Biochemist: The target is an HK97 gp10 family phage protein from Pseudomonas: MAGWSLSPVLFADQIEEDLVEMQRSIVIELVDEITIRAPIDSGNYMANNIVSIGAEDYSVNTRLDILGTETRSAARSALTDLKPFSTVFVQNNSVYGEIIEFGGYPSGPSVKITPDGFSRMAPKGVYGISFIAVTEKLI

The starting minibinder is: RRFSSDDDSVIFTAAIAIDLRDGGLRFRYYAARYDRRRRSVRPLEDLDSGEVAELFPRELAERLAARAAA

Modelled complex:
């Protein structure tokens, strides 16, 4: 490919596709980190990990997703129309989200609760630790 | 501390936003209480937050710089 005969418009389209694919890949990796760490009881906390583009989505749903399969599929579907230079949100508005994230379950002998008041399935929360995990991987 | 009987509009959110901006990606983590009835996007109470900006991979950054110079 000698020289550069392609128009700037063609190069711009390639760069934008690359940006979209990069952002999509990173969002999917974040969703994986979140779903691996999500505490599983009924599967409702899992099902409330929602991906949106352009604005936060403060909805709460009653779906149950024990395996996280539907949650991951919904995330990929939400990213189908991802455009370059977008903001993507991954969020959970579950009523249990605060106690899952920061602890505060009653202390005492428990097979399900850590001594410092966290779910044993999410002993360091979900979103804060997933944020650290993904960002540390990116340098 | 207790909210009023209208407090069902107050929700907890944990969120991570992934933005594109000049030169790279920006990650914003926040955990906050939010009032869906208000027109403001500001939270009622911030509980935790973090931010990291990552540069584009070198190859992509070079292509974007070349595009911007055109």
């Amino acid at each position: 490919m000698a020289g550069w005969s392609l128009s700037p418009v063609l190069f711009a389209d390639q760069i934008e596709e690359d940006l979209v694919e990069m952002q999509r890949s990173i969002v999917i990796e974040l969703v994986d980190e979140i779903t691996i760490r999500a505490p599983i009881d009924s599967g409702n906390y899992m099902a409330n990990n929602i991906v949106s583009i352009g604005a936060e989505d403060y909805s709460v749903n009653t779906r149950l997703d024990i395996l996280g399969t539907e949650t991951r599929s919904a995330a990929r579907s939400a990213l189908t129309d991802l455009k370059p230079f977008s903001t993507v949100f991954v969020q959970n508005n579950s009523v249990y989200g605060e106690i899952i994230e920061f602890g505060g379950y009653p202390s005492g002998p428990s097979v399900k609760i850590t001594p410092d008041g966290f779910s044993r399935m999410a002993p360091k929360g979900v979103y804060g630790i997933s944020f650290i995990a993904v960002t540390e991987k990116l340098i | 501390r207790r909210f009023s009987s209208d407090d069902d509009s107050v929700i907890f959110t944990a969120a991570i936003a992934i933005d594109l901006r000049d030169g790279g990606l920006r990650f914003r983590y926040y955990a906050a209480r939010y009032d869906r009835r208000r027109r403001s996007v500001r939270p009622l109470e911030d509980l935790d937050s973090g931010e990291v900006a990552e540069l584009f991979p070198r190859e992509l950054a070079e292509r974007l710089a070349a595009r911007a110079a055109a």

Structural biologist: Every structure here, and every gain, loss or tie in binding, is computed rather than measured.

Biochemist: Take A14S, Y30R and E54V, on binder strands 1, 2 and 3. A14 pairs backbones with target N92 and touches Y127, Y30 hydrogen-bonds to target E56, and E54 grazes target L138 and I139. How should this variant rank against the start?

Structural biologist: Above it in predicted binding, so it becomes the current lead. S14 keeps alanine's contacts, R30 has no steady partner, and V54 rests against target L138. Valine may suit that nonpolar neighbour better than glutamate, though no edit is isolated.

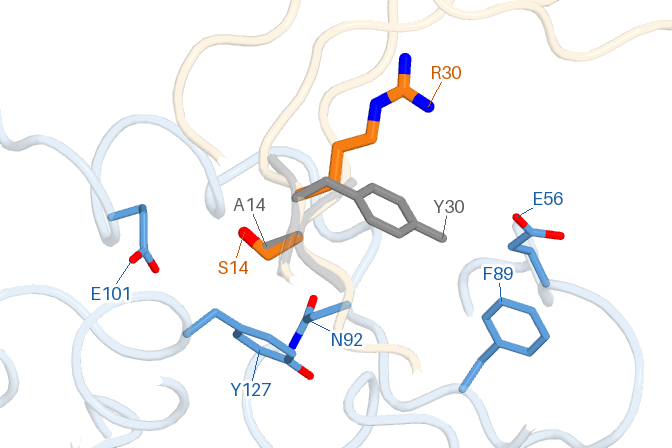
A14S and Y30R near target E56, N92 and Y127, with old side chains gray, new ones orange and target residues blue. The close-ups each come from a single predicted structure, whose polar contacts are dashed; a bond that most other predictions lack is treated as absent in the text.

Biochemist: Can I16M, L20K, F27L and L47M be regarded as beneficial? Among these strand residues, I16 touches target L30, Y127 and F131; L20, target F85; F27, target I26, F131, T135 and L138; and L47, target E98 and F102.

Structural biologist: No, they are predicted to be severely detrimental. No reliable binding arrangement emerges, so I can only suspect that shrinking F27 or charging position 20 disrupts hydrophobic packing.

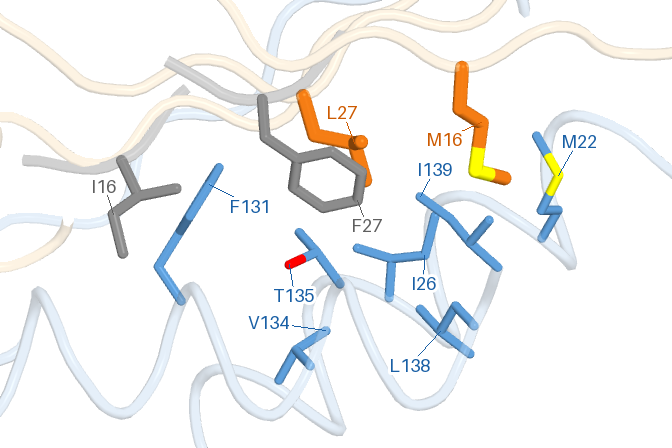
F27L and I16M near target I26, F131, T135 and L138.

Biochemist: Are S14L, A15V, I16V and Y29T harmful or helpful? A15, between S14 and I16, touches target Q91. On strand 2, Y29 hydrogen-bonds to target E101 and covers Y127, G128 and F131.

Structural biologist: Very harmful, the predictions suggest. L14 adds target E101 and V15 adds target E56, but V16 loses target Y127 and T29 keeps only target F131. The shorter side chains probably leave this aromatic patch poorly covered.

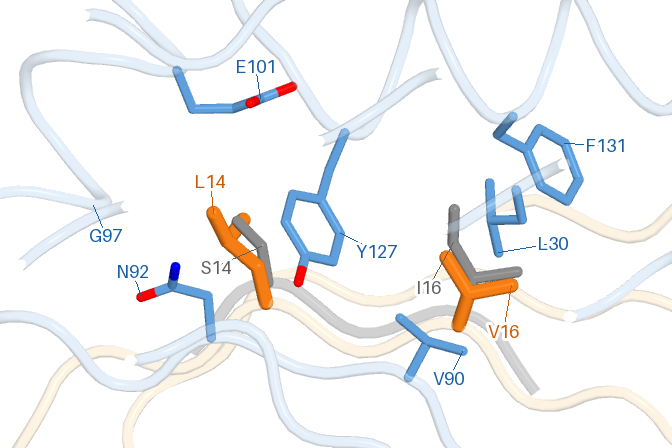
I16V and S14L near target L30, E101, Y127 and F131.

Biochemist: Where do L20S, F27D, G50L and P57S rank? L20 touches target F85 and F27 the patch around target I26. G50, on strand 3, grazes target F131, and loop residue P57 has no steady contact.

Structural biologist: Far below the current lead in predicted binding, and the binder cannot be placed reliably. Burying aspartate's charge in a largely nonpolar patch is a likely cause.

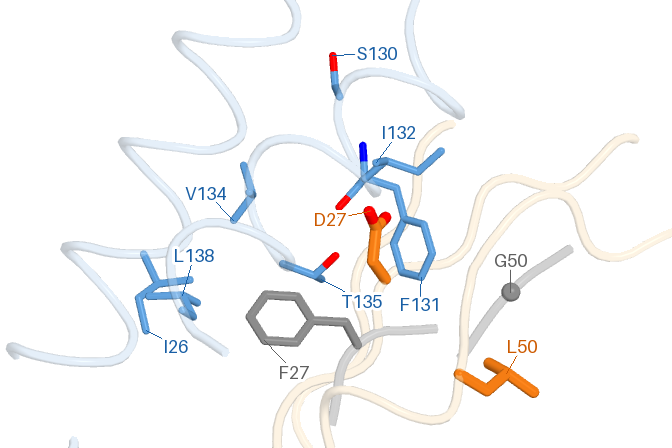
F27D and G50L near target I26, F131 and L138, with the variant laid onto the earlier design's pose.

Biochemist: Can A32G, P43L and R63I be considered beneficial? Strand residues A32 and P43 lack steady contacts; helical R63 touches target I15 and forms a salt bridge with target D18.

Structural biologist: No, they are inconsequential, as modelled, so they are dropped. G32 and L43 still lack steady partners. I63 meets target A12, and binder R67 gains a bridge to target D13, perhaps offsetting the lost one.

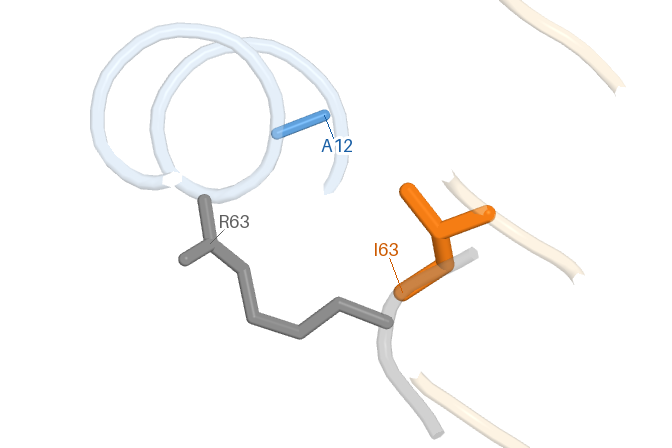
R63I near target A12, with the old binder laid onto the new pose.

Biochemist: Do T13S, L47A, R63A and R67V help or harm? T13, on strand 1, touches target Y58 and Q91 and hydrogen-bonds to N93. L47 meets target E98 and F102, while helical R63 and R67 bridge to target D18 and E16.

Structural biologist: Apparently neither, in the predictions, so the current lead stays. S13 hydrogen-bonds to target Q91 and N93, A47 and A63 largely disengage, and V67 touches target A12. Those salt bridges seem dispensable, though a new one from binder R30 to target E56 may compensate.

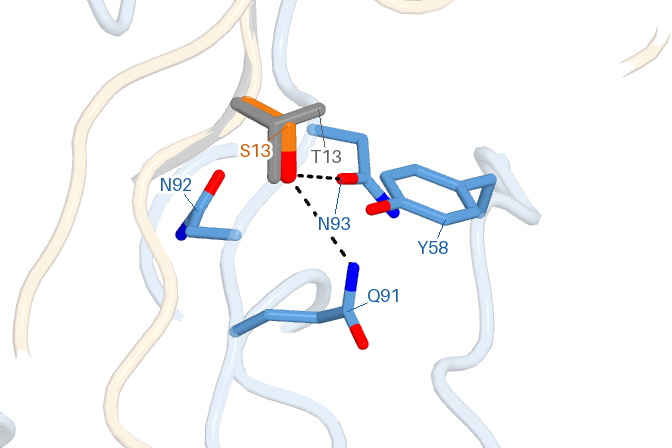
T13S near target Y58, Q91 and N93.

Biochemist: How should F12H, D19N, E51W and R67V rank? On strand 1, F12 lies against target G97, E98 and F102, and D19 against target T87. E51, on strand 3, grazes target F131; R67 pairs with target E16.

Structural biologist: Below the current lead in predicted binding. N19 hydrogen-bonds to target T87, which W51 brushes, and V67 meets target I15. H12 loses target F102, and that missing aromatic packing may explain the decline.

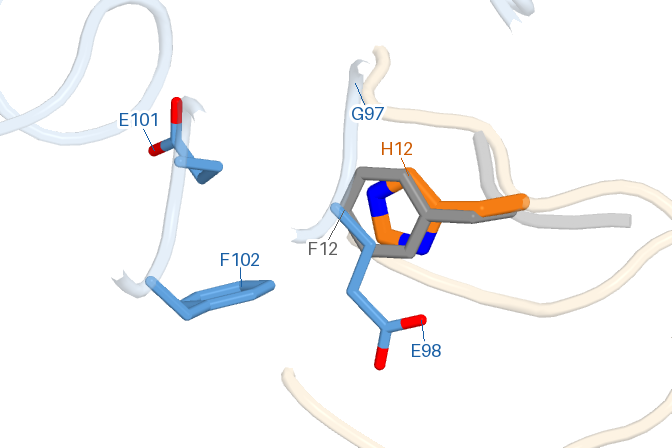
F12H near target G97, E98 and F102.

Biochemist: Are I18T, R28A, V54L and L64I beneficial? I18, on strand 1, touches target V27, and its backbone bonds to target Q23 and V88. R28 grazes target T87 and F131, V54 meets target L138, and helical L64 meets target I15 and L19.

Structural biologist: No, the computed effect is detrimental. T18 adds a hydrogen bond to target Q23 and A28 stays marginal, but L54 disengages and I64 loses target L19. The polar gain probably cannot repay the reduced hydrophobic burial.

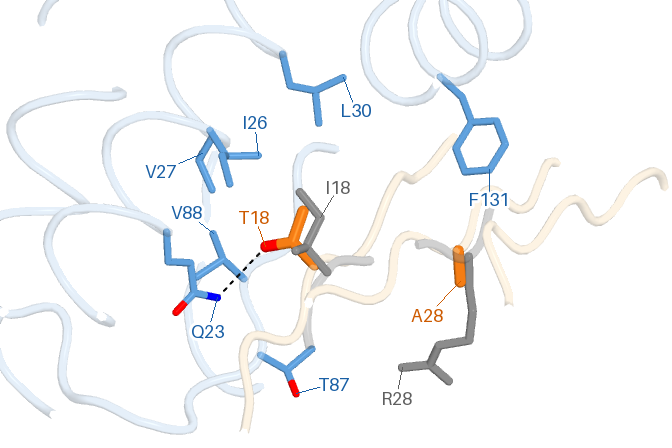
I18T and R28A near target Q23, V27, T87 and F131.

Biochemist: Are D19T, D22P, S40D and R63I harmful or helpful? D19 touches target T87, and R63 target I15 and D18. Loop residue D22 and strand residue S40 lack steady partners.

Structural biologist: Helpful, by prediction, and this variant becomes the current lead. T19 hydrogen-bonds to target T87, P22 meets target F85, and binder L20 pairs backbones with target S86. D40 and I63 make little or no contact. Threonine favors strands and proline stiffens loops, so they may steady this edge.

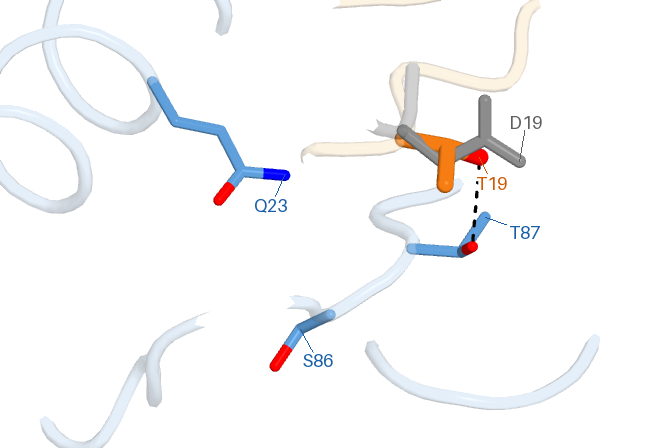
D19T near target Q23, S86 and T87.

Biochemist: Where do F12G, T19N, L20S and Y29M rank? F12 covers target G97, E98 and F102; T19 bonds to target T87; L20 touches target L19 and F85; and Y29 spans target E101, Y127, G128 and F131.

Structural biologist: Below the current lead, as computed. N19 keeps the hydrogen bond, but G12 makes only glancing contacts, S20 loses target L19, and M29 retains only target F131. Lost nonpolar packing is the likely cost.

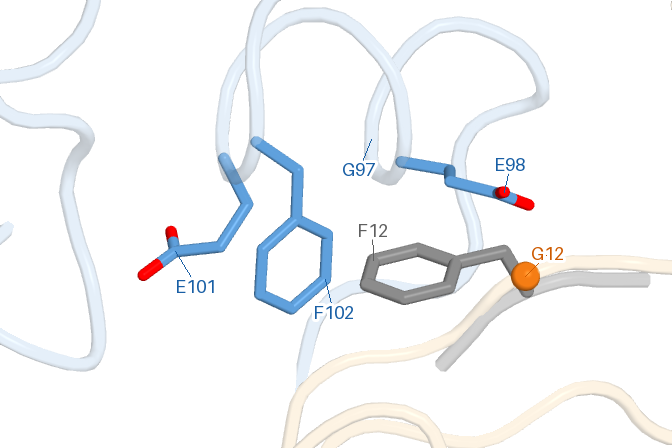
F12G near target G97, E98 and F102.

Biochemist: Can R33K, Y34F, V52W and A68L be called beneficial? On the strands, R33 bridges to target E98, Y34 touches target Y58, and V52 touches target F131, T135 and I139. Helical A68 grazes target F85.

Structural biologist: No, they are predicted to be inconsequential and are dropped. K33 and F34 preserve their contacts, probably because charge and ring survive. W52 loses target F131, while L68 settles against target F85.

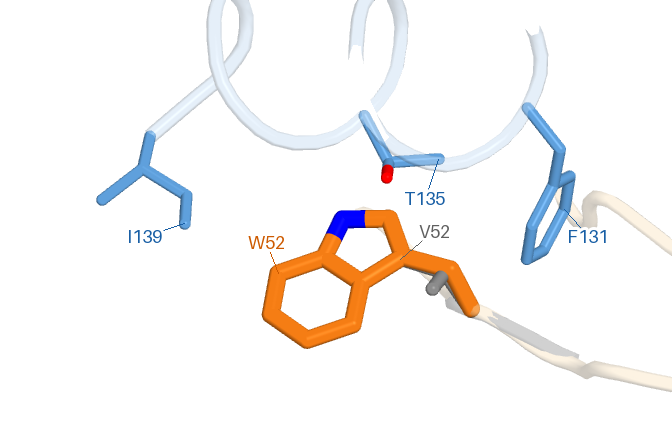
V52W near target F131, T135 and I139.

Biochemist: Do A15T, I16R, R21E and L47V help or harm? A15 touches target Q91; I16, target L30, Y127 and F131; and L47, target E98 and F102. R21, on strand 1, grazes target F85.

Structural biologist: Neither, in the modelling, so the current lead stands. T15 and E21 keep similar contacts, and V47 loses target E98. R16 retains isoleucine's partners, perhaps because arginine's long hydrocarbon stem can pack there.

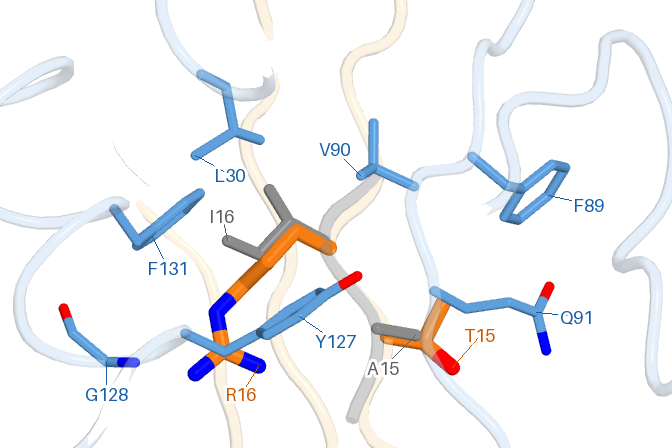
I16R and A15T near target L30, Q91, Y127 and F131.

Biochemist: How should S9A, R21E, D35Y and A65R rank? R21 brushes target F85; strand residues S9 and D35 and helical A65 have no steady contacts.

Structural biologist: Above the current lead in predicted binding, so all four are carried forward. The contacts are essentially unchanged and do not explain the gain.

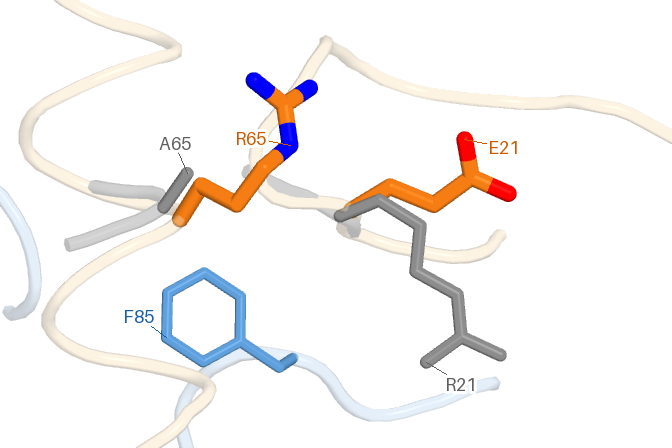
R21E and A65R, shown with target F85.

Biochemist: Are A15I, F56I and L64I beneficial? A15 touches target Q91, loop residue F56 covers target L19 and M22, and L64 meets target L19 and F85.

Structural biologist: No, they are expected to be detrimental. I15 of the binder adds target E56 and F89, but I56 loses target M22, and I64 trades target L19 for target I15 and E16. Packing against that target helix probably suffers.

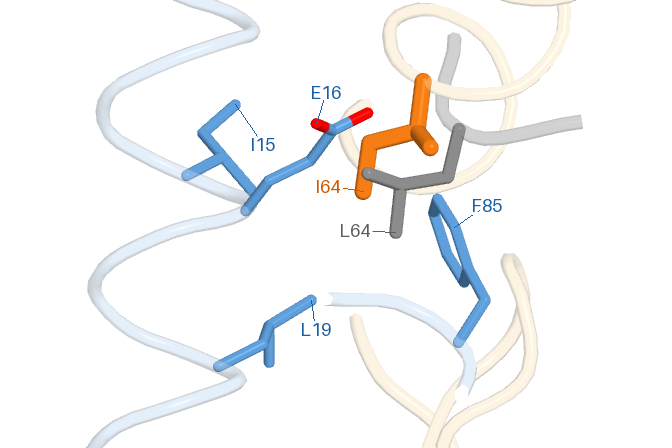
L64I near target I15, E16, L19 and F85.

Biochemist: Are R28W, R33V, D48I and A68Y harmful or helpful? R28 grazes target T87 and F131, R33 bridges to target E98, D48 on strand 3 touches target F102, and A68 has no steady partner.

Structural biologist: Very harmful, according to the predictions. W28 stays marginal, I48 keeps target F102, and Y68 reaches target F85. V33 loses the salt bridge that lysine preserves, a plausible but unisolated cause.

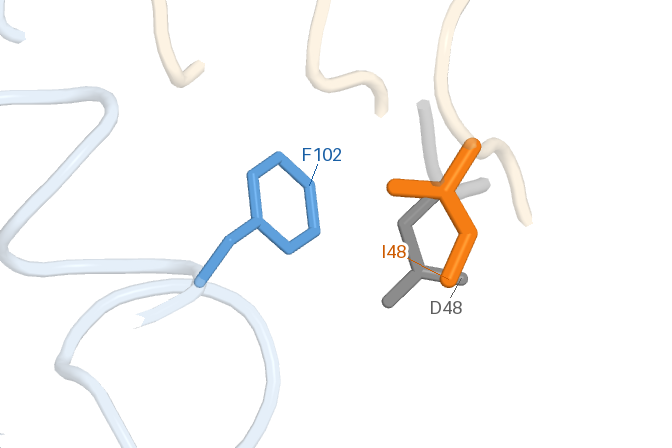
D48I near target F102.

Biochemist: Where do F12I, A31Y, F56L and L60F rank? F12 covers target G97, E98 and F102; A31, on strand 2, target F102; F56, target L19 and M22; and helical L60, target I15.

Structural biologist: Far below the current lead, as modelled. Y31 gains a hydrogen bond to target E101, but binder Y29 loses its own. I12 keeps only target E98, L56 only target L19, and F60 disengages. Removing two well-placed rings probably hurts.

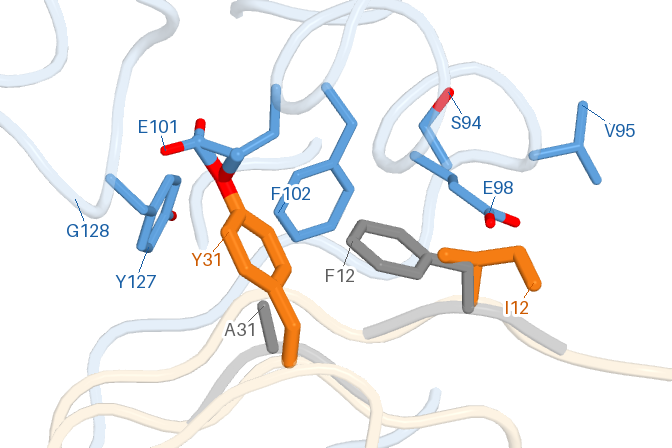
F12I and A31Y near target E98, E101 and F102.

Biochemist: Can I11R, A17K, L20K and P22G be regarded as beneficial? Along strand 1 and its loop, I11 grazes target Y58, A17 touches target F89, L20 meets target L19, F85 and S86, and P22 touches target F85.

Structural biologist: No, the predicted effect is detrimental. R11 and G22 lack steady contacts, and K17 adds target T87. K20 hydrogen-bonds to target Q23 and P84 but loses target F85 and the S86 backbone pairing, suggesting a loosened strand end.

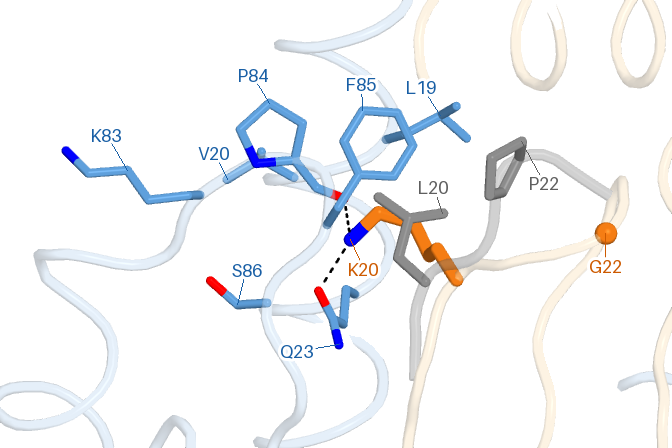
L20K and P22G near target Q23, P84, F85 and S86.

Biochemist: Which design is best overall?

Structural biologist: The one carrying S9A, A14S, D19T, R21E, D22P, Y30R, D35Y, S40D, E54V, R63I and A65R. Its predicted binding is far better than the start's, with a confidently modelled interface: RRFSSDDDAVIFTSAIAITLEPGGLRFRYRAARYYRRRRDVRPLEDLDSGEVAVLFPRELAEILRARAAA

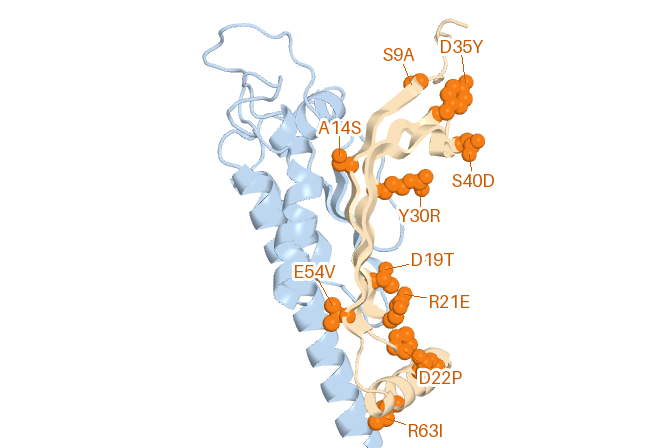
The final complex, with the target pale blue, the binder pale orange and side chains differing from the start as orange spheres.

Biochemist: What does this target want from a binder?

Structural biologist: The predictions favor a strand whose positions 14, 16, 18 and 20 pair backbones with target N92, V90, V88 and S86, supported by binder T19 and P22. Around it, they favor aromatic side chains: F12 against target F102, F27 and Y29 around target F131, and F56 against target L19 and M22. Binder positions 18, 20 and 64 seem to need hydrophobic residues, 16 enough reach for target Y127, and 33 a positive charge facing target E98.

Because the edits come in groups, each preference is an inference. Still, the predictions argue against removing those rings, making binder positions 18, 20 or 27 polar, or giving up the charge at 33.